# Nanobody mutations against a tetratricopeptide repeat protein

The target is a tetratricopeptide repeat protein, possibly a single domain of it.

Target sequence: MTTTTDPKFPDVEVQLTGEDGNAFFIVARVRKALERAGHREEAKQFFDQALKGTYDELIQTCMEWVTVH

Starting nanobody binder, numbered sequentially along the chain: QVQLVESGGGSVQAGGSLRLSCAASGSTSSILIMGWFRQAPGKEREGVAALLRKIGYPYYANSVKGRFTVSLDNAKNTVYLQMNSLKPEDTALYYCAAGEEVSEYALDPRNFAYWGQGTQVTVSA

The two are predicted to dock like this:
């Protein structure tokens, strides 16, 4: 079991403050941020992982991968 | 490819309910989103509801929140739209749609590559 205290890509920052918690918005925004930072394969891995479970697990996956504001 | 067939349309009085169904067939394993759009005469097509298939997360247009519910039966590859408290302004041709892409805008028609032919919903005062 991996303990996540720092995200995998701490220098990739995603602004989610002021959004309505929309899972479409959140998952697409994080994937795009990873792609723009040059992490194309990792963005695909993130996307597949984030969409496997519940909404809460999607949020947790976002925080494990990038810096969320 | 993917074929979508809608059913369940019809005529009801205001305040009534209808349930639309959309059966998906073909190569459906790559579908990530399913949704409903509608178009009234003389108006532009507008998004009604969309659903992230795997996690089951729904998104609704403000005009239908609290009255409409989108759901999915994965075993039947069928998406539903339960429409309650119908109003005359809900009168439209309702289209089922499916897509292999996800964007920040859940109801953006550009995310949906596959479309049904539509089913008519008519709500009388």
């Amino acid at each position: 079991m991996t303990t996540t205290t720092d995200p995998k890509f701490p220098d990739v920052e995603v602004q989610l403050t002021g959004e309505d918690g929309n899972a479409f918005f959140i998952v697409a925004r994080v994937r795009k941020a990873l792609e723009r930072a040059g992490h194309r394969e990792e963005a695909k891995q993130f996307f597949d992982q984030a969409l496997k479970g519940t909404y809460d697990e999607l949020i947790q996956t976002c925080m494990e991968w990038v810096t969320v504001h | 490819q993917v074929q979508l067939v809608e059913s369940g349309g019809g005529s009801v009085q205001a305040g009534g309910s209808l349930r639309l169904s959309c059966a998906a067939s073909g190569s459906t394993s790559s579908i990530l989103i399913m949704g409903w759009f509608r178009q009234a005469p003389g108006k532009e097509r507008e998004g009604v509801a969309a659903l992230l298939r795997k996690i089951g997360y729904p998104y609704y247009a403000n005009s239908v929140k609290g009255r409409f519910t989108v759901s999915l039966d994965n075993a039947k590859n069928t998406v539903y739209l339960q429409m309650n408290s119908l109003k005359p302004e809900d009168t439209a041709l309702y289209y089922c749609a499916a897509g292999e892409e996800v964007s920040e805008y859940a109801l953006d028609p550009r995310n949906f590559a596959y479309w049904g032919q539509g089913t008519q919903v008519t709500v009388s005062a």

All structures and binding outcomes here are computed, not measured.

## 1. L51S, V102P, A106S

The binder's Leu51 (CDR2) grazes target Phe24, and its Val102 and Ala106 (CDR3) rest against that ring. Val102 also touches target Phe47 and makes a backbone hydrogen bond with target Arg31. The candidate is one to drop, predicted to bind far worse. No reliable pose emerges. Proline may distort the hydrogen-bonding backbone, while the serines reduce nonpolar surface.

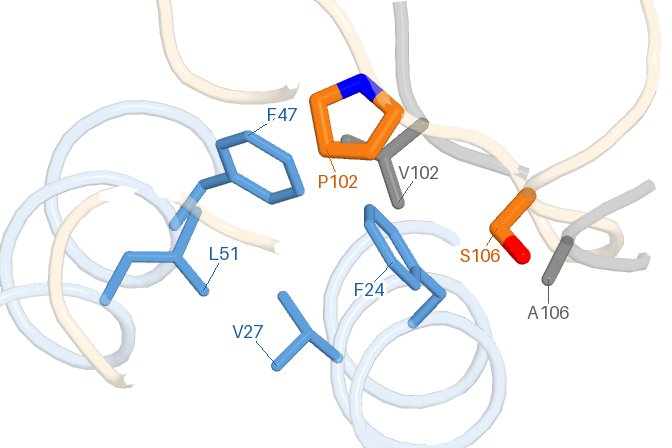
V102P and A106S beside target Phe24, Val27, Phe47 and Leu51, with old side chains gray, new ones orange and target residues blue. Here and below, any dashes link polar atoms that lie close in one sampled model; the description keeps to bonds found in a majority of the models.

## 2. Y57F, Y59W

Both CDR2 tyrosines contact target Asn22 and Phe24, and Tyr57 also reaches target Ala23 and Tyr55. The pair is predicted to reduce affinity sharply. The model cannot place the binder with confidence, so keeping both positions aromatic appears insufficient. The lost hydroxyls or tryptophan's bulk could be responsible.

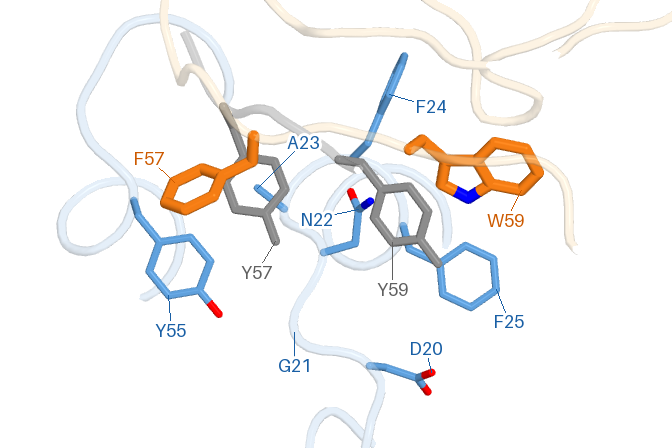
Y57F and Y59W with target Asn22, Ala23, Phe24 and Tyr55.

## 3. I33T, A106P, F112Y

The binder's Ile33 (CDR1) and Ala106 flank target Phe24, while its Phe112 (CDR3) has no lasting target contact. The predicted hold on the target is much looser. Thr33 and Pro106 still touch that ring and Tyr112 stays unengaged, so the contacts do not explain the loss.

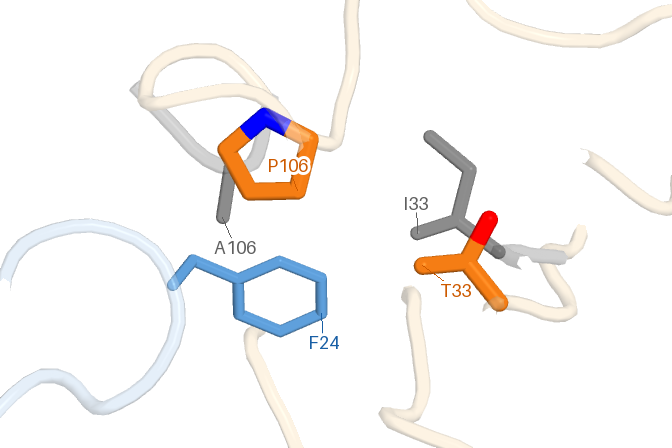
A106P and I33T around target Phe24.

## 4. L52F, Y57V, Y59R

The binder's Leu52 (CDR2) lies against target Ala23 and Phe24, part of the patch that both tyrosines cover. Predicted binding worsens greatly, and no dependable pose remains. Replacing two rings with a short valine and a charged arginine, while enlarging the leucine, probably spoils the fit.

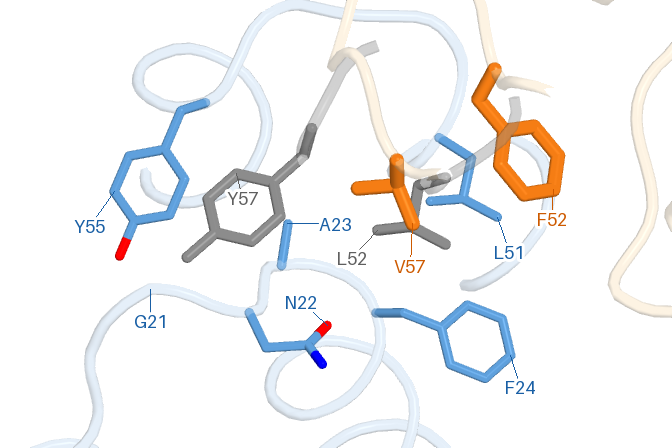
Y57V and L52F with target Asn22, Ala23, Phe24 and Tyr55.

## 5. L51P, L52V, Y59R

The binder's Leu51, Leu52 and Tyr59 all meet target Phe24, the first only lightly. Given these mutations, predicted binding drops steeply. The binding mode is unresolved. Proline may disturb the strand leading into CDR2, compounding the loss of nonpolar surface at the other positions.

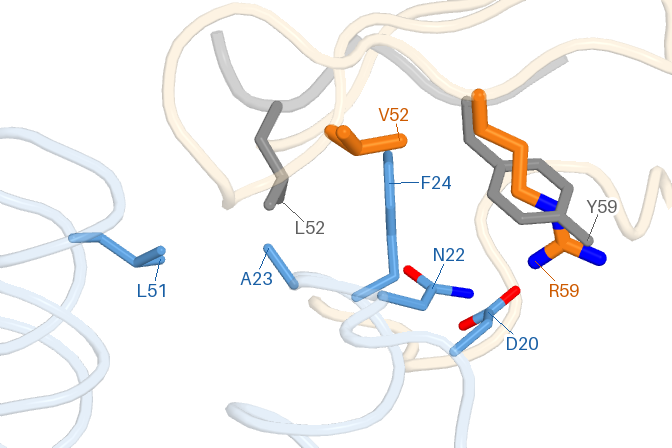
Y59R and L52V, overlaid on the parent's pose, with target Asn22, Ala23 and Phe24.

## 6. L52F, E104Y

The binder's Leu52 touches target Ala23 and Phe24. Its Glu104 (CDR3) lies against target Phe25 and forms a salt bridge with target Arg29. The candidate shows greatly reduced predicted binding and has no trustworthy pose. Tyrosine cannot supply the charge that pairs with the arginine, and phenylalanine may fit the leucine's space poorly.

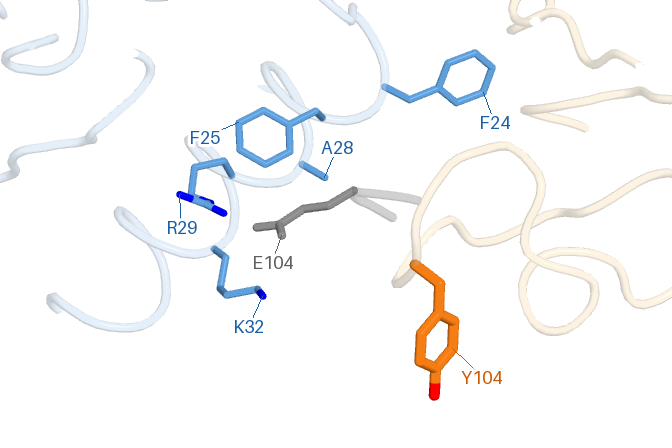
E104Y, overlaid on the parent's pose, with target Phe25, Ala28 and Arg29.

## 7. A50I, L52W

The binder's Ala50 (CDR2) and Leu52 both abut target Phe24. This candidate is a drop, expected to bind far worse. Its placement is uncertain. Both side chains grow, suggesting crowding around the target's ring.

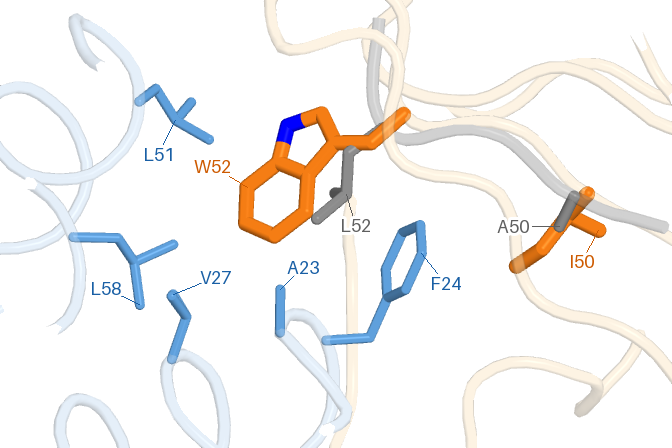
L52W and A50I with target Ala23, Phe24 and Leu51.

## 8. L32V, I55M, Y57Q

The binder's Leu32 (CDR1) touches target Phe47, and its Ile55 (CDR2) touches target Leu51 and Leu58. Its Tyr57 spans target Asn22, Ala23, Phe24 and Tyr55. The mutations are strongly affinity-reducing in the prediction.

The pose shifts. Val32 moves to target Lys52, and Met55 meets target Ala23, Thr54, Tyr55 and Leu58. Gln57 hydrogen-bonds to the backbone of target Ala23 but loses target Tyr55. Binder Ala50 leaves target Phe24, and binder Tyr59 leaves target Asn22. The new contacts apparently fail to compensate for the original packing.

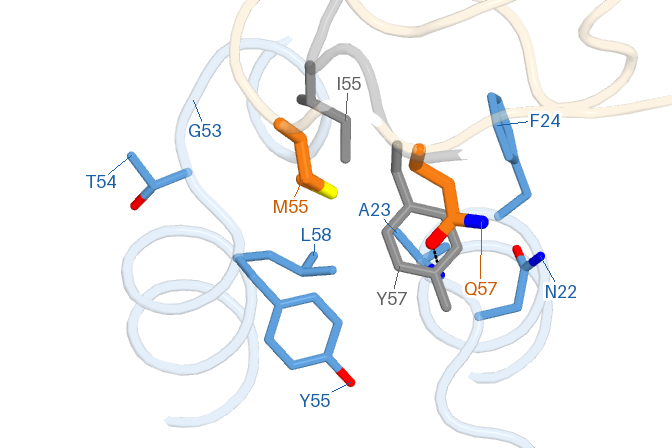
I55M and Y57Q with target Ala23, Phe24, Tyr55 and Leu58.

## 9. E100L, E101D

Neither of these CDR3 glutamates contacts the target consistently. The predicted hold is tighter, and the candidate becomes the parent sequence. Asp101 forms a salt bridge with target Arg31, while Leu100 makes no steady contact. The shorter acid probably positions its charge better, although an indirect contribution from E100L cannot be excluded.

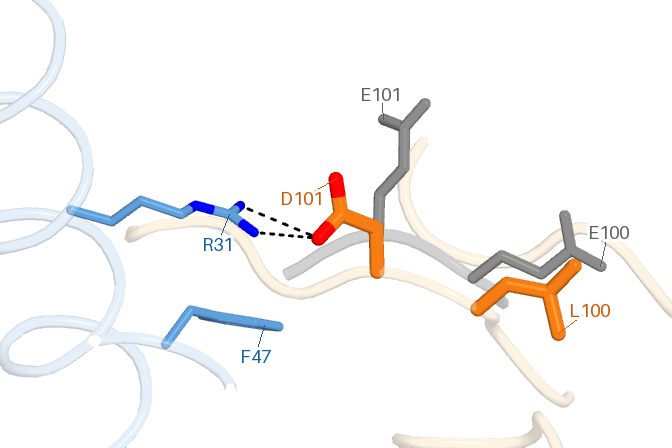
E101D and E100L with target Arg31 and Phe47.

## 10. Y59F, E104D

The binder's Tyr59 contacts target Asn22 and Phe24. Its Glu104 lies along target Phe25 and Ala28 and pairs with target Arg29. Predicted binding worsens severely, leaving no credible pose. Both mutations are conservative, but aspartate may fall short of the arginine, or the tyrosine hydroxyl may matter.

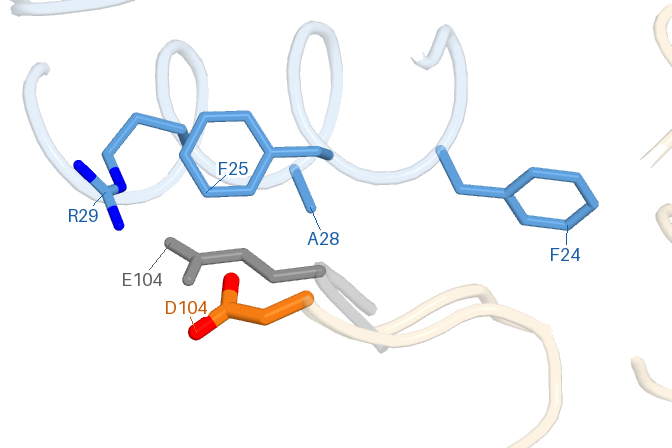
E104D, overlaid on the parent's pose, with target Phe25, Ala28 and Arg29.

## 11. I33L, L52I, S103R

The binder's Ile33 and Leu52 press on target Phe24, and its Ser103 (CDR3) brushes target Phe24, Phe25 and Ala28. Predicted binding falls sharply, and the model finds no settled pose. Altered branching may disturb the packing, and Arg103 adds bulk and positive charge near the target's arginines.

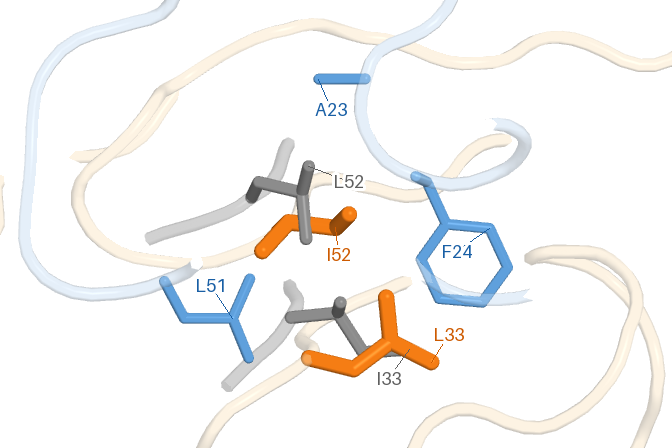
L52I and I33L with target Ala23, Phe24 and Leu51.

## 12. K54R, D101E, A106P

The binder's Lys54 (CDR2) lightly touches target Leu51 and Gly53. Its Asp101 pairs with target Arg31, and its Ala106 meets target Phe24. The candidate shows much weaker predicted binding. Arg54 rests on target Leu51 and Pro106 keeps the ring contact, but Glu101 loses the salt bridge. That loss is the likeliest cause, consistent with candidate 9.

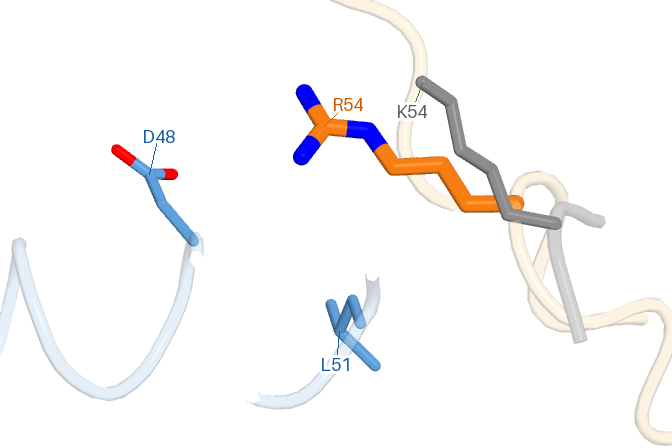
K54R with target Asp48 and Leu51.

## 13. I33T, M34L, K54R

The binder's Ile33 contacts target Phe24, its Met34 (CDR1) has no stable target contact, and its Lys54 skims target Leu51 and Gly53. This candidate is a keeper, predicted to bind better, and becomes the parent sequence.

Thr33 retains the ring contact and Leu34 stays unengaged. Arg54 lies against target Leu51 and hydrogen-bonds to the backbone of target Asp48 and Leu51. Arginine suits such carbonyls near a helix end, which may explain the gain. However, I33T and K54R each appeared in a much weaker candidate, so their value may depend on context.

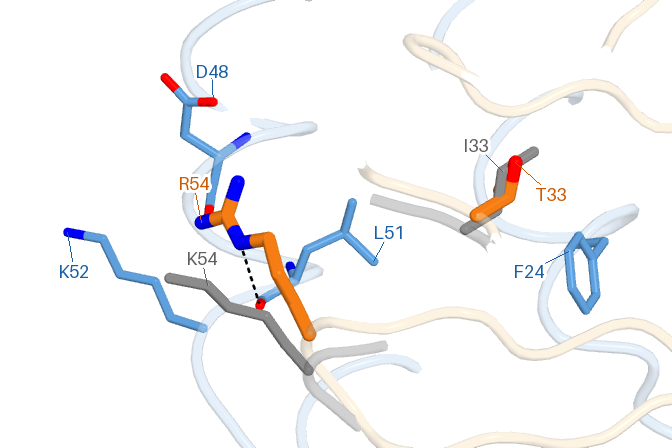
K54R and I33T with target Phe24, Asp48 and Leu51.

## 14. L32F, L52Y

The binder's Leu32 touches target Phe47, and its Leu52 now contacts target Ala23, Phe24 and Leu51. The pair is predicted to lower affinity greatly. No convincing pose results, possibly because the rings are too bulky for spaces that fit leucine.

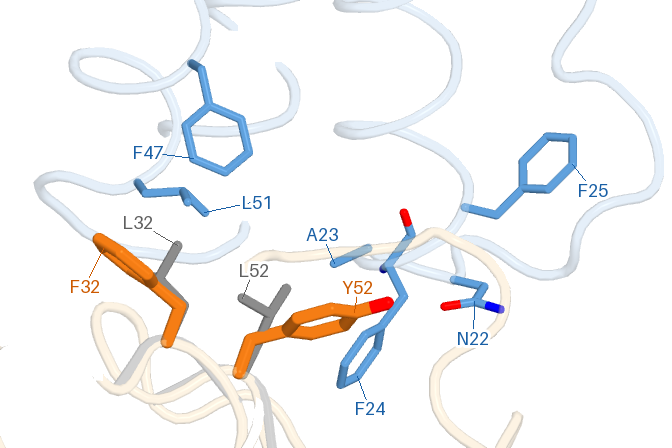
L52Y and L32F, overlaid on the parent's pose, with target Ala23, Phe24, Phe47 and Leu51.

## 15. T33V, L51P, D101T

The binder's Thr33 and, marginally, its Leu51 touch target Phe24, while its Asp101 pairs with target Arg31. The expected hold is far looser, and the binder's position is undetermined. Thr101 cannot form the salt bridge, and Pro51 may again strain the backbone.

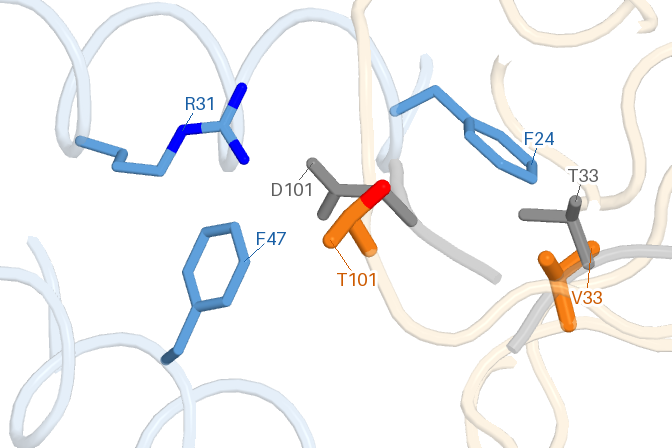
D101T and T33V with target Phe24, Arg31 and Phe47.

## 16. G56N, A106P

The binder's Gly56 (CDR2) makes no persistent contact, and its Ala106 touches target Phe24. Predicted binding holds about level, and the parent sequence is retained. Asn56 stays unengaged and Pro106 keeps the ring contact. Binder Tyr57 gains a hydrogen bond to the backbone of target Ala23, and binder Val102 reaches target Val27, without net benefit. Proline thus seems tolerable here, pointing to its companion mutations in candidates 3 and 12.

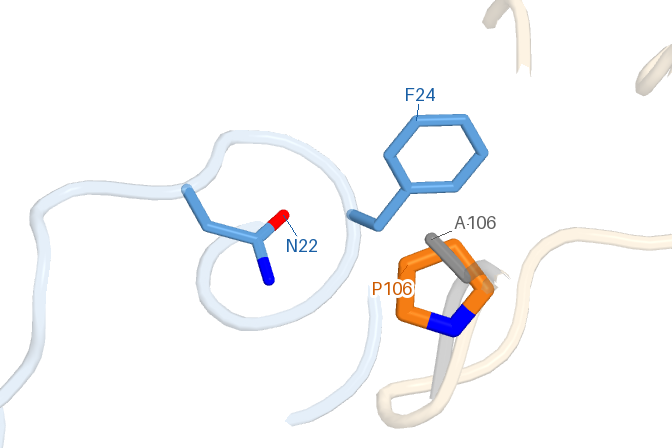
A106P with target Asn22 and Phe24.

## 17. L32G, Y59V

The binder's Leu32 contacts target Phe47, and its Tyr59 contacts target Asn22 and Phe24. Predicted binding drops. Gly32 loses its contact, and Val59 keeps only target Phe24. Binder Ala50 also leaves that ring, and binder Glu104 no longer nestles against target Arg29. The smaller residues probably leave the interface underfilled.

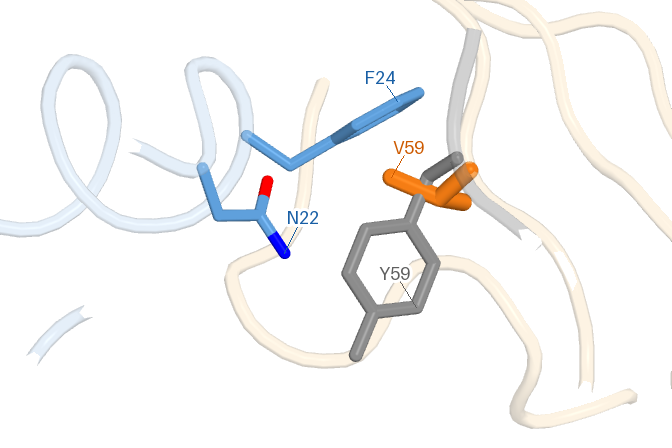
Y59V with target Asn22 and Phe24.

## What the target favors

Candidate 13 is the best design, carrying I33T, M34L, K54R, E100L and E101D. It has a confidently modelled interface and is predicted to bind far better than the start.

Final sequence: QVQLVESGGGSVQAGGSLRLSCAASGSTSSILTLGWFRQAPGKEREGVAALLRRIGYPYYANSVKGRFTVSLDNAKNTVYLQMNSLKPEDTALYYCAAGLDVSEYALDPRNFAYWGQGTQVTVSA

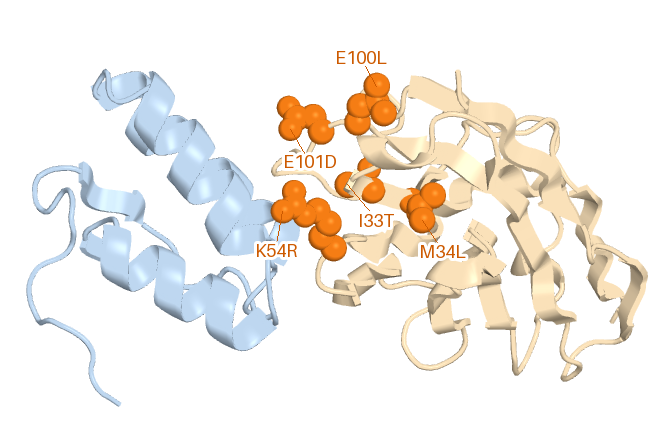
The final complex, with the target pale blue, the binder pale orange and side chains that differ from the start as orange spheres.

The predictions favor a close-fitting enclosure of target Phe24 by binder Thr33, Ala50, Leu52, Tyr57, Tyr59, Val102 and Ala106. Binder positions 50 and 106 appear to suit compact residues, 52 leucine, and 57 and 59 tyrosine, with Tyr57 also hydrogen-bonding to the backbone of target Gly21. Aliphatic side chains cover the neighboring nonpolar surface: binder Leu32 and Val102 on target Phe47, and binder Leu52 and Ile55 on target Leu51.

The favored polar partners are binder Asp101 for target Arg31, binder Glu104 for target Arg29, and binder Arg54 for the backbone of target Asp48 and Leu51.

The predictions disfavor replacing the binder's Leu52 or either interface tyrosine, changing the length or charge of those two acids, and placing proline at binder position 51 or 102. Every candidate combines mutations, so these preferences remain inferences about individual positions.